# A minibinder against Bifidobacterium oligoribonuclease

A phenylalanine near the start of a helix marks this site on oligoribonuclease from Bifidobacterium, and two helices of the starting binder meet around its ring.

Target sequence: MSTHDNDDKPVRLLWVDTETTGLDPRKDPILEIGMIATGPDLKPVDDGFHTTVHWEGKPSEFIQGMHGPNGLLAECAQPSAPHMFAAALSARDYVVRHLGQGVRLLPAGSTVRFDRDMLDSWMPGVLDGCSHRSLDISAVCEAVRMWNPAALPGMEPSTDHRVMHCLADTLRYAHAYRGLICSIG

Starting binder: MPGAREYVMTFKRDMAERNLDVERDERFKSLAERLGREAENGELSKSHRRGLLRIFEKAKEIGKEEAIDALERIVEKVENGDDSLDDLFRRR

Computed backbone of the complex, before any changes:
């Protein structure tokens, strides 16, 4: 357990999503990073952060099917796409901006352990100073599925697998779950 | 994560693109070669990789010579199995 978690600071959620060439943090590079900071009310406090990461490798058939039609592979292949350290610096700048506001910055997302693992593998240091804990909406979803399945939201997620659209989906689910939890009394 | 050798090569490429003229600097090239040899002998720790990102982040602020000094400290830490980063930019 980290001693850097300071509970007397106001909480700010850092919603994180990544798109990658696969599921293995050791082998599959990051193609896209999205971040949105919110308060506990789940309202964004700024315009968020987005970057692609330069990549010109040969995608698997699966990745071609997912990220060819949505344009991500083409964006990552552009000469103007930032390379790994430049993209990491931009992500770090967004994180540091929020840490500098005297908040406890808590990573959040859907299966956010995956995104933390990818960032820690490819871009260690980007999340330094954030809480070691996470708010994982997929865990909340599983709890609702087990303990109150009638309350599961009937929303359809976006299918384009772009980070800012995926984060918008995650926030919609988070709002629904927040409403459910706040009604318990 | 990529293998440690590839991580070092990516660092070299990105530092060269920082417009600090490091790619022709003999000291930078020698340090990157030493780091590459250590990466082939074993993994760069998460702390060492974090240090490389900090050097990249600070390089324009501190300038070429201080960035290369910090790289030398990272290389020495890798060679000695030292995971600390508390003296990476001590001159700043």
């Amino acid at each position: 357990m980290s001693t850097h978690d300071n509970d007397d600071k106001p909480v700010r959620l850092l919603w994180v999503d990544t798109e990658t060439t696969g599921l293995d943090p050791r082998k599959d590079p990051i193609l896209e990073i999205g971040m949105i900071a919110t308060g506990p009310d789940l309202k964004p406090v700024d315009d968020g952060f987005h970057t692609t990461v330069h990549w010109e490798g040969k995608p698997s058939e699966f990745i071609q099917g997912m990220h060819g039609p949505n344009g991500l592979l083409a964006e990552c292949a552009q000469p103007s796409a930032p390379h790994m350290f430049a993209a990491a610096l931009s992500a770090r700048d967004y994180v540091v901006r929020h840490l500098g506001q005297g908040v406890r910055l808590l990573p959040a997302g859907s299966t956010v352990r995956f995104d933390r693992d990818m960032l820690d593998s490819w871009m260690p240091g980007v999340l330094d100073g954030c809480s070691h804990r996470s708010l994982d909406i997929s865990a909340v979803c599983e709890a609702v599925r087990m303990w109150n399945p009638a309350a599961l939201p009937g929303m359809e997620p976006s299918t384009d697998h772009r980070v800012m659209h995926c984060l918008a989906d995650t926030l919609r689910y988070a709002h629904a779950y927040r409403g459910l939890i706040c009604s318990i009394g | 994560m990529p293998g440690a050798r590839e991580y070092v090569m990516t660092f070299k490429r990105d530092m060269a693109e920082r417009n600090l003229d490091v790619e022709r600097d003999e000291r930078f090239k020698s340090l990157a070669e030493r780091l590459g040899r250590e990466a082939e002998n074993g993994e760069l720790s998460k702390s060492h990789r974090r240090g490389l990102l900090r050097i990249f982040e600070k390089a324009k602020e501190i300038g070429k010579e201080e960035a290369i000094d910090a790289l030398e400290r990272i290389v020495e830490k890798v060679e000695n199995g030292d995971d600390s980063l508390d003296d990476l930019f001590r001159r700043r």

That ring, target Phe85, touches Tyr7, Thr10, Phe11 and Asp14 on binder helix 1, and Leu52, Leu53 and Phe56 on helix 4. Binder Arg50 and Arg54 form salt bridges with Asp128 in a nearby target loop.

All structures and outcomes here are predictions from a model, untested by experiment. Each mutant is built on the best design so far, called the reference, and compared with it. Edits are always to the binder, and every residue named with a number of 83 or higher is the target's.

1. Arg18Leu with Leu53Val ranks far worse than the starting design. Leu53 lay against target Phe85, Ala88 and Gly125, while Arg18 only grazed Leu89. The mutant cannot be placed reliably, so its contacts are unknown. Valine may be too short for that patch, but either edit could be responsible.

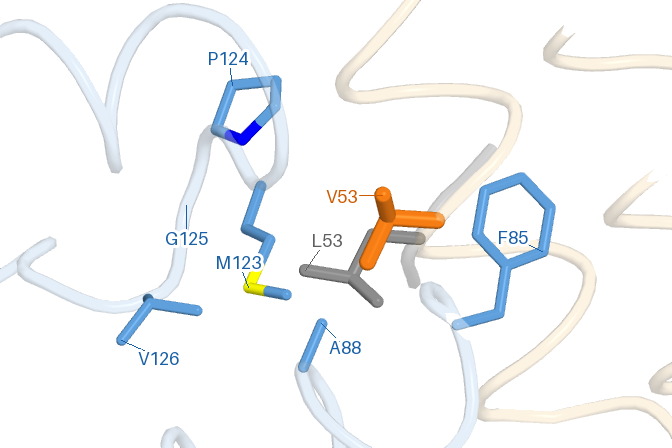
Leu53Val near target Phe85, Ala88 and Gly125, with the old side chain gray, the new one orange and target residues blue. Here and below, any dashes link polar atoms that lie close in one sampled model; the description keeps to bonds found in a majority of the models.

2. Tyr7Gln with Phe11Ile scores about level with the reference, which is kept. Gln7 gives up tyrosine's packing on target Met84 and Phe85, while Ile11 still meets Phe85. The binder shifts, losing hydrogen bonds from Arg13 and Asp14 but gaining a salt bridge from Arg18 to target Asp93, which may compensate.

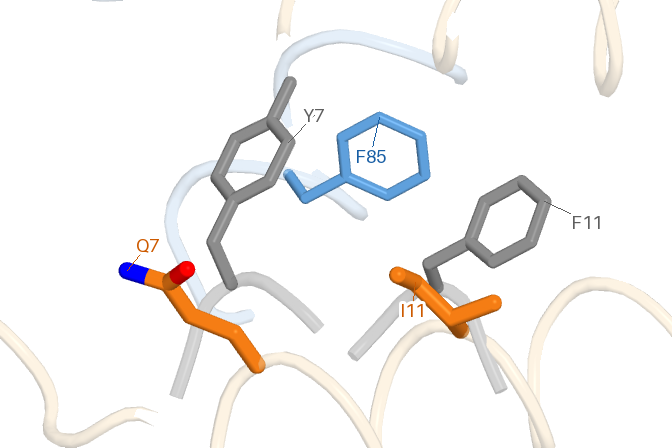
Tyr7Gln and Phe11Ile beside target Phe85, with the old binder laid onto the new pose.

3. Phe11Leu with Leu52Y's aromatic replacement, Leu52Tyr, is strongly disfavored by the calculation. Both original side chains touched target Phe85, and no dependable arrangement emerges for the mutant. Shrinking one neighbor of the ring while enlarging another may spoil the fit.

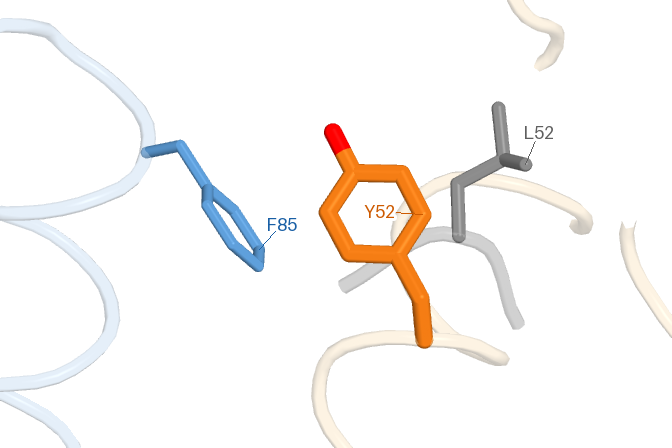
Leu52Tyr beside target Phe85.

4. Asp14Tyr ranks better and becomes the reference. Aspartate touched target Phe85 and hydrogen-bonded to its backbone, whereas tyrosine rests on Leu89. The binder shifts, bringing Met1 to target Trp122, Pro2 to Met84 and Glu6 to His83, while Phe11 leaves Phe85. The gain could come from covering the leucine or from this repositioning.

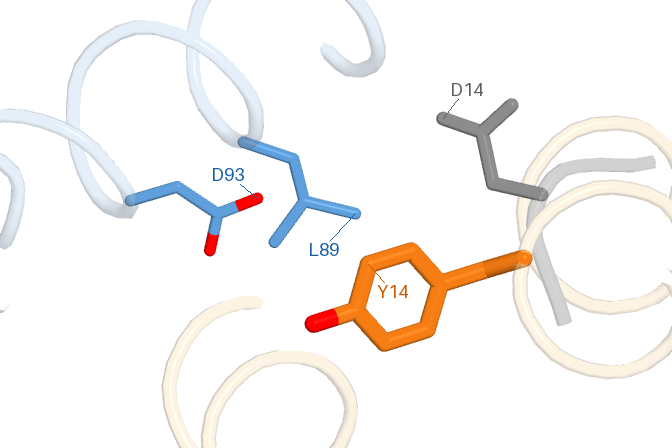
Asp14Tyr near target Leu89 and Asp93, with the old binder laid onto the new pose.

5. Gly3Asp leaves the ranking essentially unchanged and is not kept. Neither residue at this loop position makes a lasting target contact, and the contacts traded elsewhere have no evident net effect.

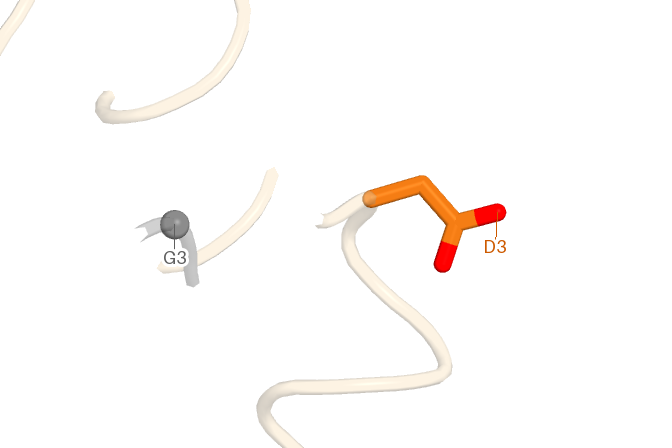
Gly3Asp, with the old binder laid onto the new pose and no target residue close enough to draw.

6. Thr10Asp, Tyr14Glu, Ala32Met and Asp69Glu together score above the reference, and all are carried forward. Thr10 simply touched target Phe85; Asp10 also meets His83 and hydrogen-bonds to the backbone of Phe85 and Ala86. Glu14 lies against Phe85 and Ala86 instead of Leu89, while positions 32 and 69 stay off the interface. A carboxylate suits the free amide groups at a helix's start, so Asp10 is a plausible contributor, though it is not isolated.

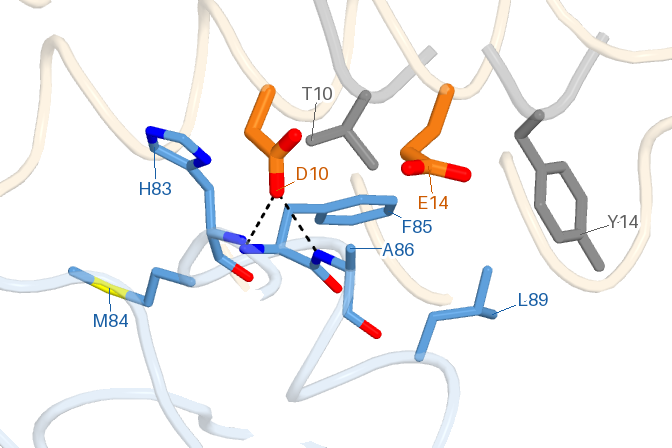
Thr10Asp and Tyr14Glu near target His83, Phe85, Ala86 and Leu89, with the old binder laid onto the new pose.

7. With Asp10Leu and Phe11Val, predicted binding is much weaker. Leu10 retains only the contact with target His83, and its side chain cannot accept the backbone hydrogen bonds. Val11 still touches Phe85. The missing bonds are a likely cause, although the smaller residue at 11 may share the cost.

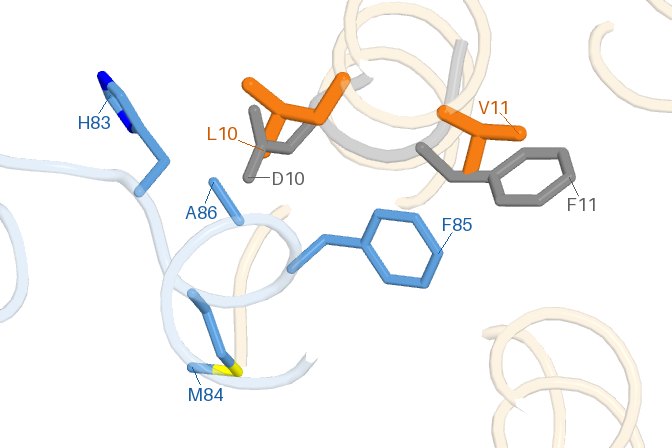
Asp10Leu and Phe11Val beside target His83, Met84, Phe85 and Ala86.

8. Phe56Gly is superior by the score and is adopted. The phenyl ring pressed against target Phe85 and Leu89, which glycine hardly reaches. Meanwhile binder Arg18 gains packing on Leu89 and a salt bridge with Asp93, and Leu53 reaches Ala88. Removing bulk appears to let neighboring side chains settle onto the target.

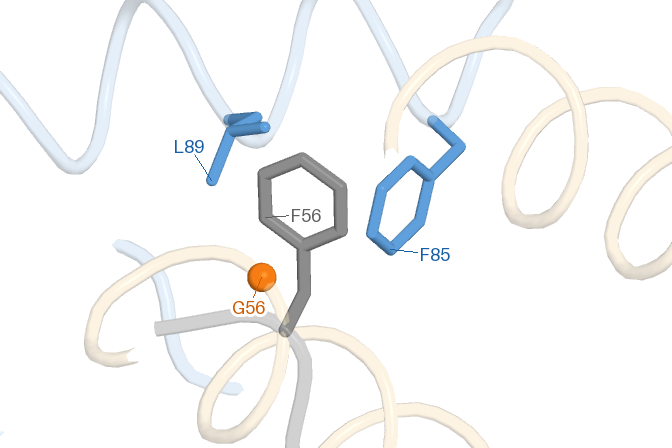
Phe56Gly opposite target Phe85 and Leu89.

9. Glu14Arg makes no real difference to the ranking, so glutamate stays. Arginine keeps the contacts with target Phe85 and Ala86 and adds Leu89, while binder Pro2 leaves Trp122. Tolerance of this reversal suggests that charge matters little here.

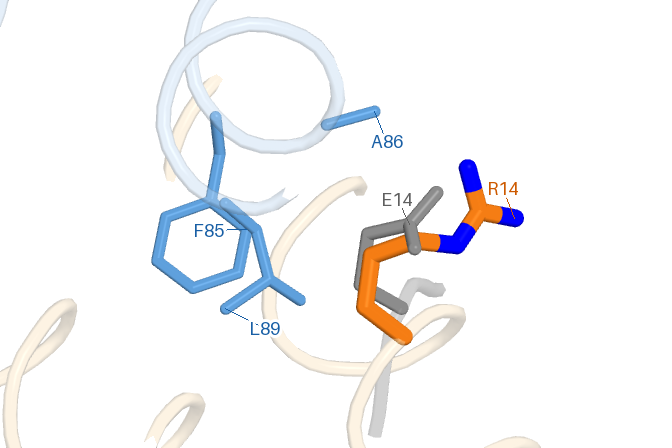
Glu14Arg beside target Phe85, Ala86 and Leu89.

10. Gly56Ile scores far below the reference. Isoleucine restores direct packing on target Phe85 and Leu89, but binder Arg18 loses Leu89 and Leu53 loses Ala88. Both contacts had appeared when Phe56 was removed, which supports the idea that a bulky residue here obstructs its neighbors.

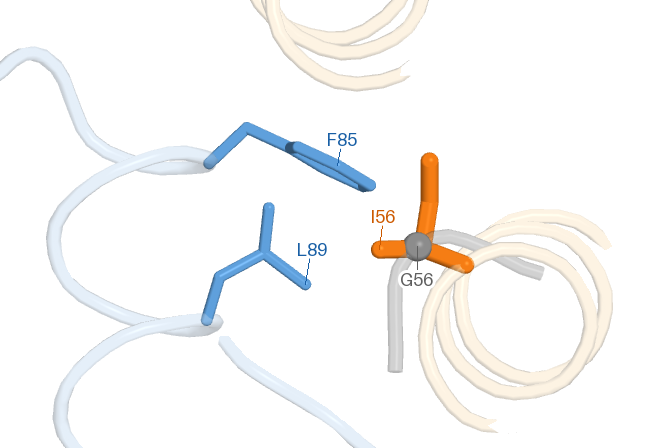
Gly56Ile opposite target Phe85 and Leu89.

11. Gly56Ile combined with Glu57Trp ranks far worse. Ile56 again meets target Phe85 and Leu89. Trp57 covers Leu89, Arg92 and Val96 but forfeits glutamate's salt bridge with Arg92, and binder Asp10 loses its backbone hydrogen bonds. Since Gly56Ile alone is already very costly, the tryptophan's share is unclear.

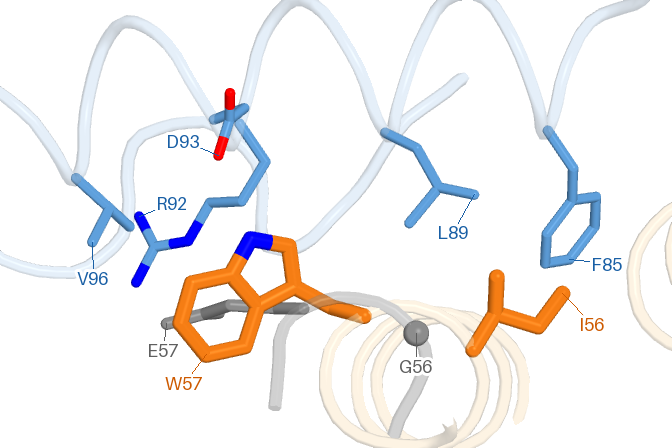
Gly56Ile and Glu57Trp near target Phe85, Leu89, Arg92 and Val96.

12. Arg50Lys scores on a par with the reference and is not adopted. Lysine preserves both the packing on target Pro124 and Gly125 and the salt bridge with Asp128, so either long, positive side chain seems adequate.

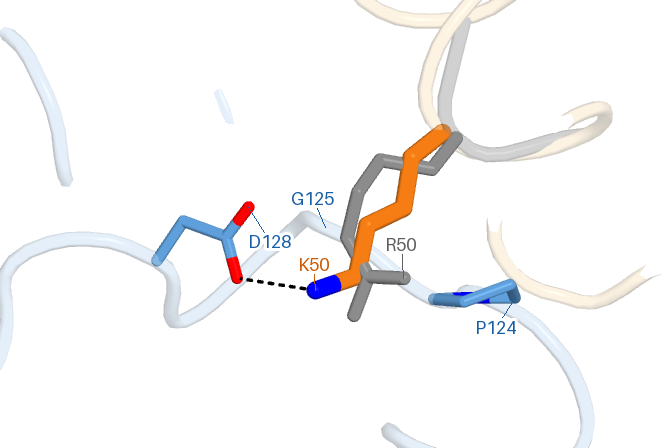
Arg50Lys beside target Pro124, Gly125 and Asp128.

13. The calculation heavily disfavors Phe11Trp with Glu57Lys. Trp11 remains on target Phe85, while position 57 switches its salt bridge from Arg92 to Asp93. Binder Arg18 loses its own pairing with Asp93, and Asp10 bonds to the backbone of Met84 instead of Phe85 and Ala86. Competition for Asp93 or displacement by the larger ring could each explain the drop.

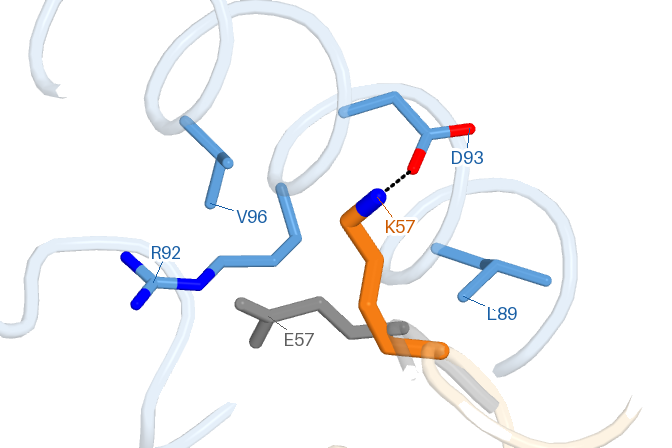
Glu57Lys near target Leu89, Arg92, Asp93 and Val96.

14. The mutant carrying Pro2Gln, Arg18Pro, Leu53Phe and Arg54Lys is far inferior by the score. Gln2 loses target Trp122, and Pro18 loses Leu89 and Asp93. Phe53 touches the same residues as leucine did, and Lys54 still pairs with Asp128. Proline may distort helix 1, where Asp10 again slips to the Met84 backbone, but no single edit can be blamed.

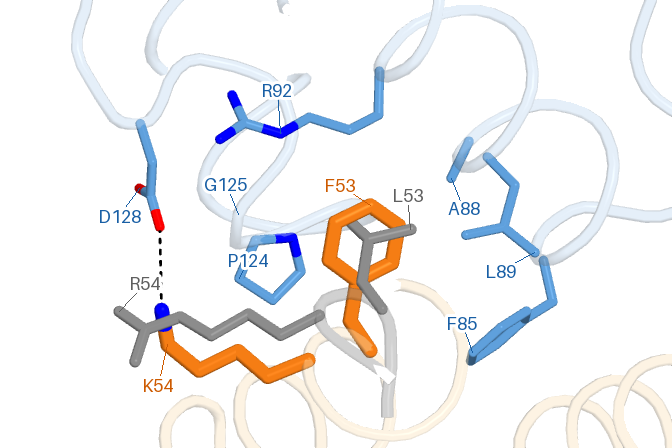
Leu53Phe and Arg54Lys near target Phe85, Ala88, Leu89, Gly125 and Asp128.

15. Phe11Met leaves predicted binding about the same, and phenylalanine is retained. Methionine takes over the contact with target Phe85, although binder Leu53 loses touch with that ring. An aromatic side chain appears unnecessary at 11.

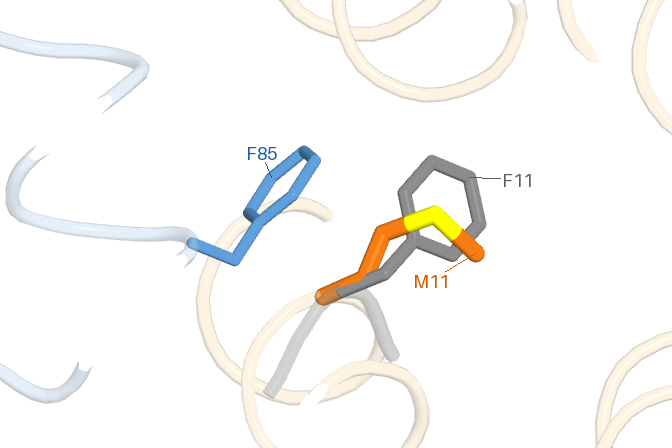
Phe11Met beside target Phe85.

16. Gly36Ala with Glu38Met is favored by the calculation and becomes the reference. Both positions lie in helix 3, with no persistent target contact before or after. Elsewhere, binder Lys46 gains a salt bridge with target Asp120, and Arg49 a hydrogen bond to the Ser121 backbone. Alanine might steady the helix, but direct contacts do not explain the gain.

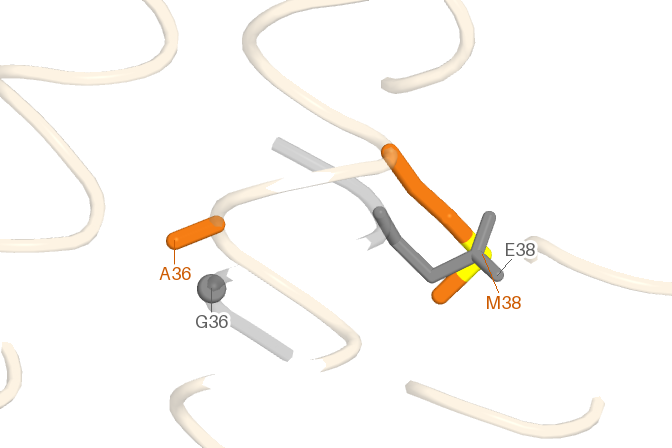
Gly36Ala and Glu38Met, with no target residue close enough to draw.

17. Leu53Tyr makes predicted binding much weaker. Leucine nestled among target Phe85, Ala88, Leu89, Arg92, Gly125 and Val126. Tyrosine keeps Phe85 and Ala88 but trades the rest for Met123, Pro124 and a hydrogen bond to the Trp122 backbone. The longer, polar-tipped side chain apparently fits this largely nonpolar hollow poorly.

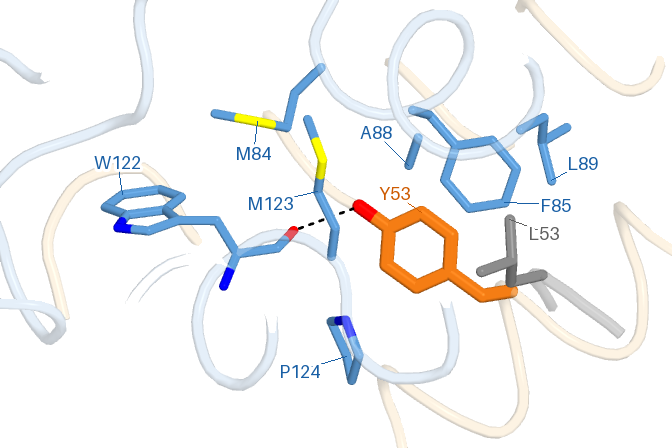
Leu53Tyr among target Phe85, Ala88, Trp122, Met123 and Pro124.

The best design is mutant 16, which ranks far better than the start and has a confidently predicted interface. It carries Thr10Asp, Asp14Glu, Ala32Met, Gly36Ala, Glu38Met, Phe56Gly and Asp69Glu.

Final binder: MPGAREYVMDFKREMAERNLDVERDERFKSLMERLARMAENGELSKSHRRGLLRIGEKAKEIGKEEAIEALERIVEKVENGDDSLDDLFRRR

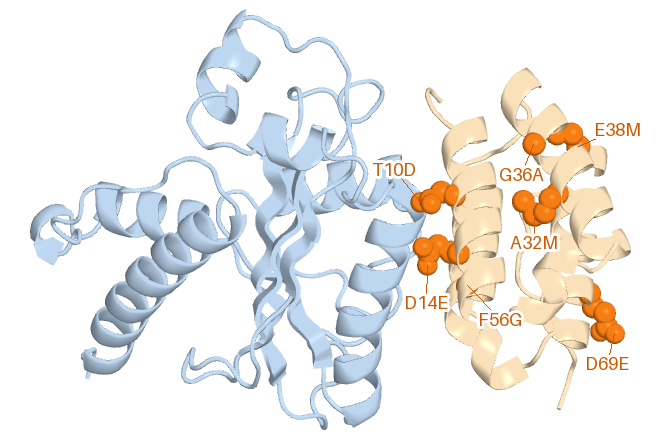
The whole final complex, with the target pale blue, the binder pale orange and side chains that differ from the start as orange spheres.

The predictions favor a binder that surrounds target Phe85 without crowding it. On helix 4, that means leucine at 53, between the target's helix and loop, and glycine at 56. On helix 1, they favor aspartate at 10, facing the backbone of Phe85 and Ala86, and a hydrophobic residue such as phenylalanine or methionine at 11. Position 14 accepts glutamate or arginine.

Around this core, the favored design matches charges: binder Arg18 with target Asp93, Glu57 with Arg92, and Lys46, Arg50 and Arg54 with the acidic pair Asp120 and Asp128. Lysine also serves at 50. The clearest things to avoid are tyrosine at 53 and bulk at 56. Losing Asp10, Arg18 or Glu57 also looks unfavorable, though that evidence comes only from combined edits.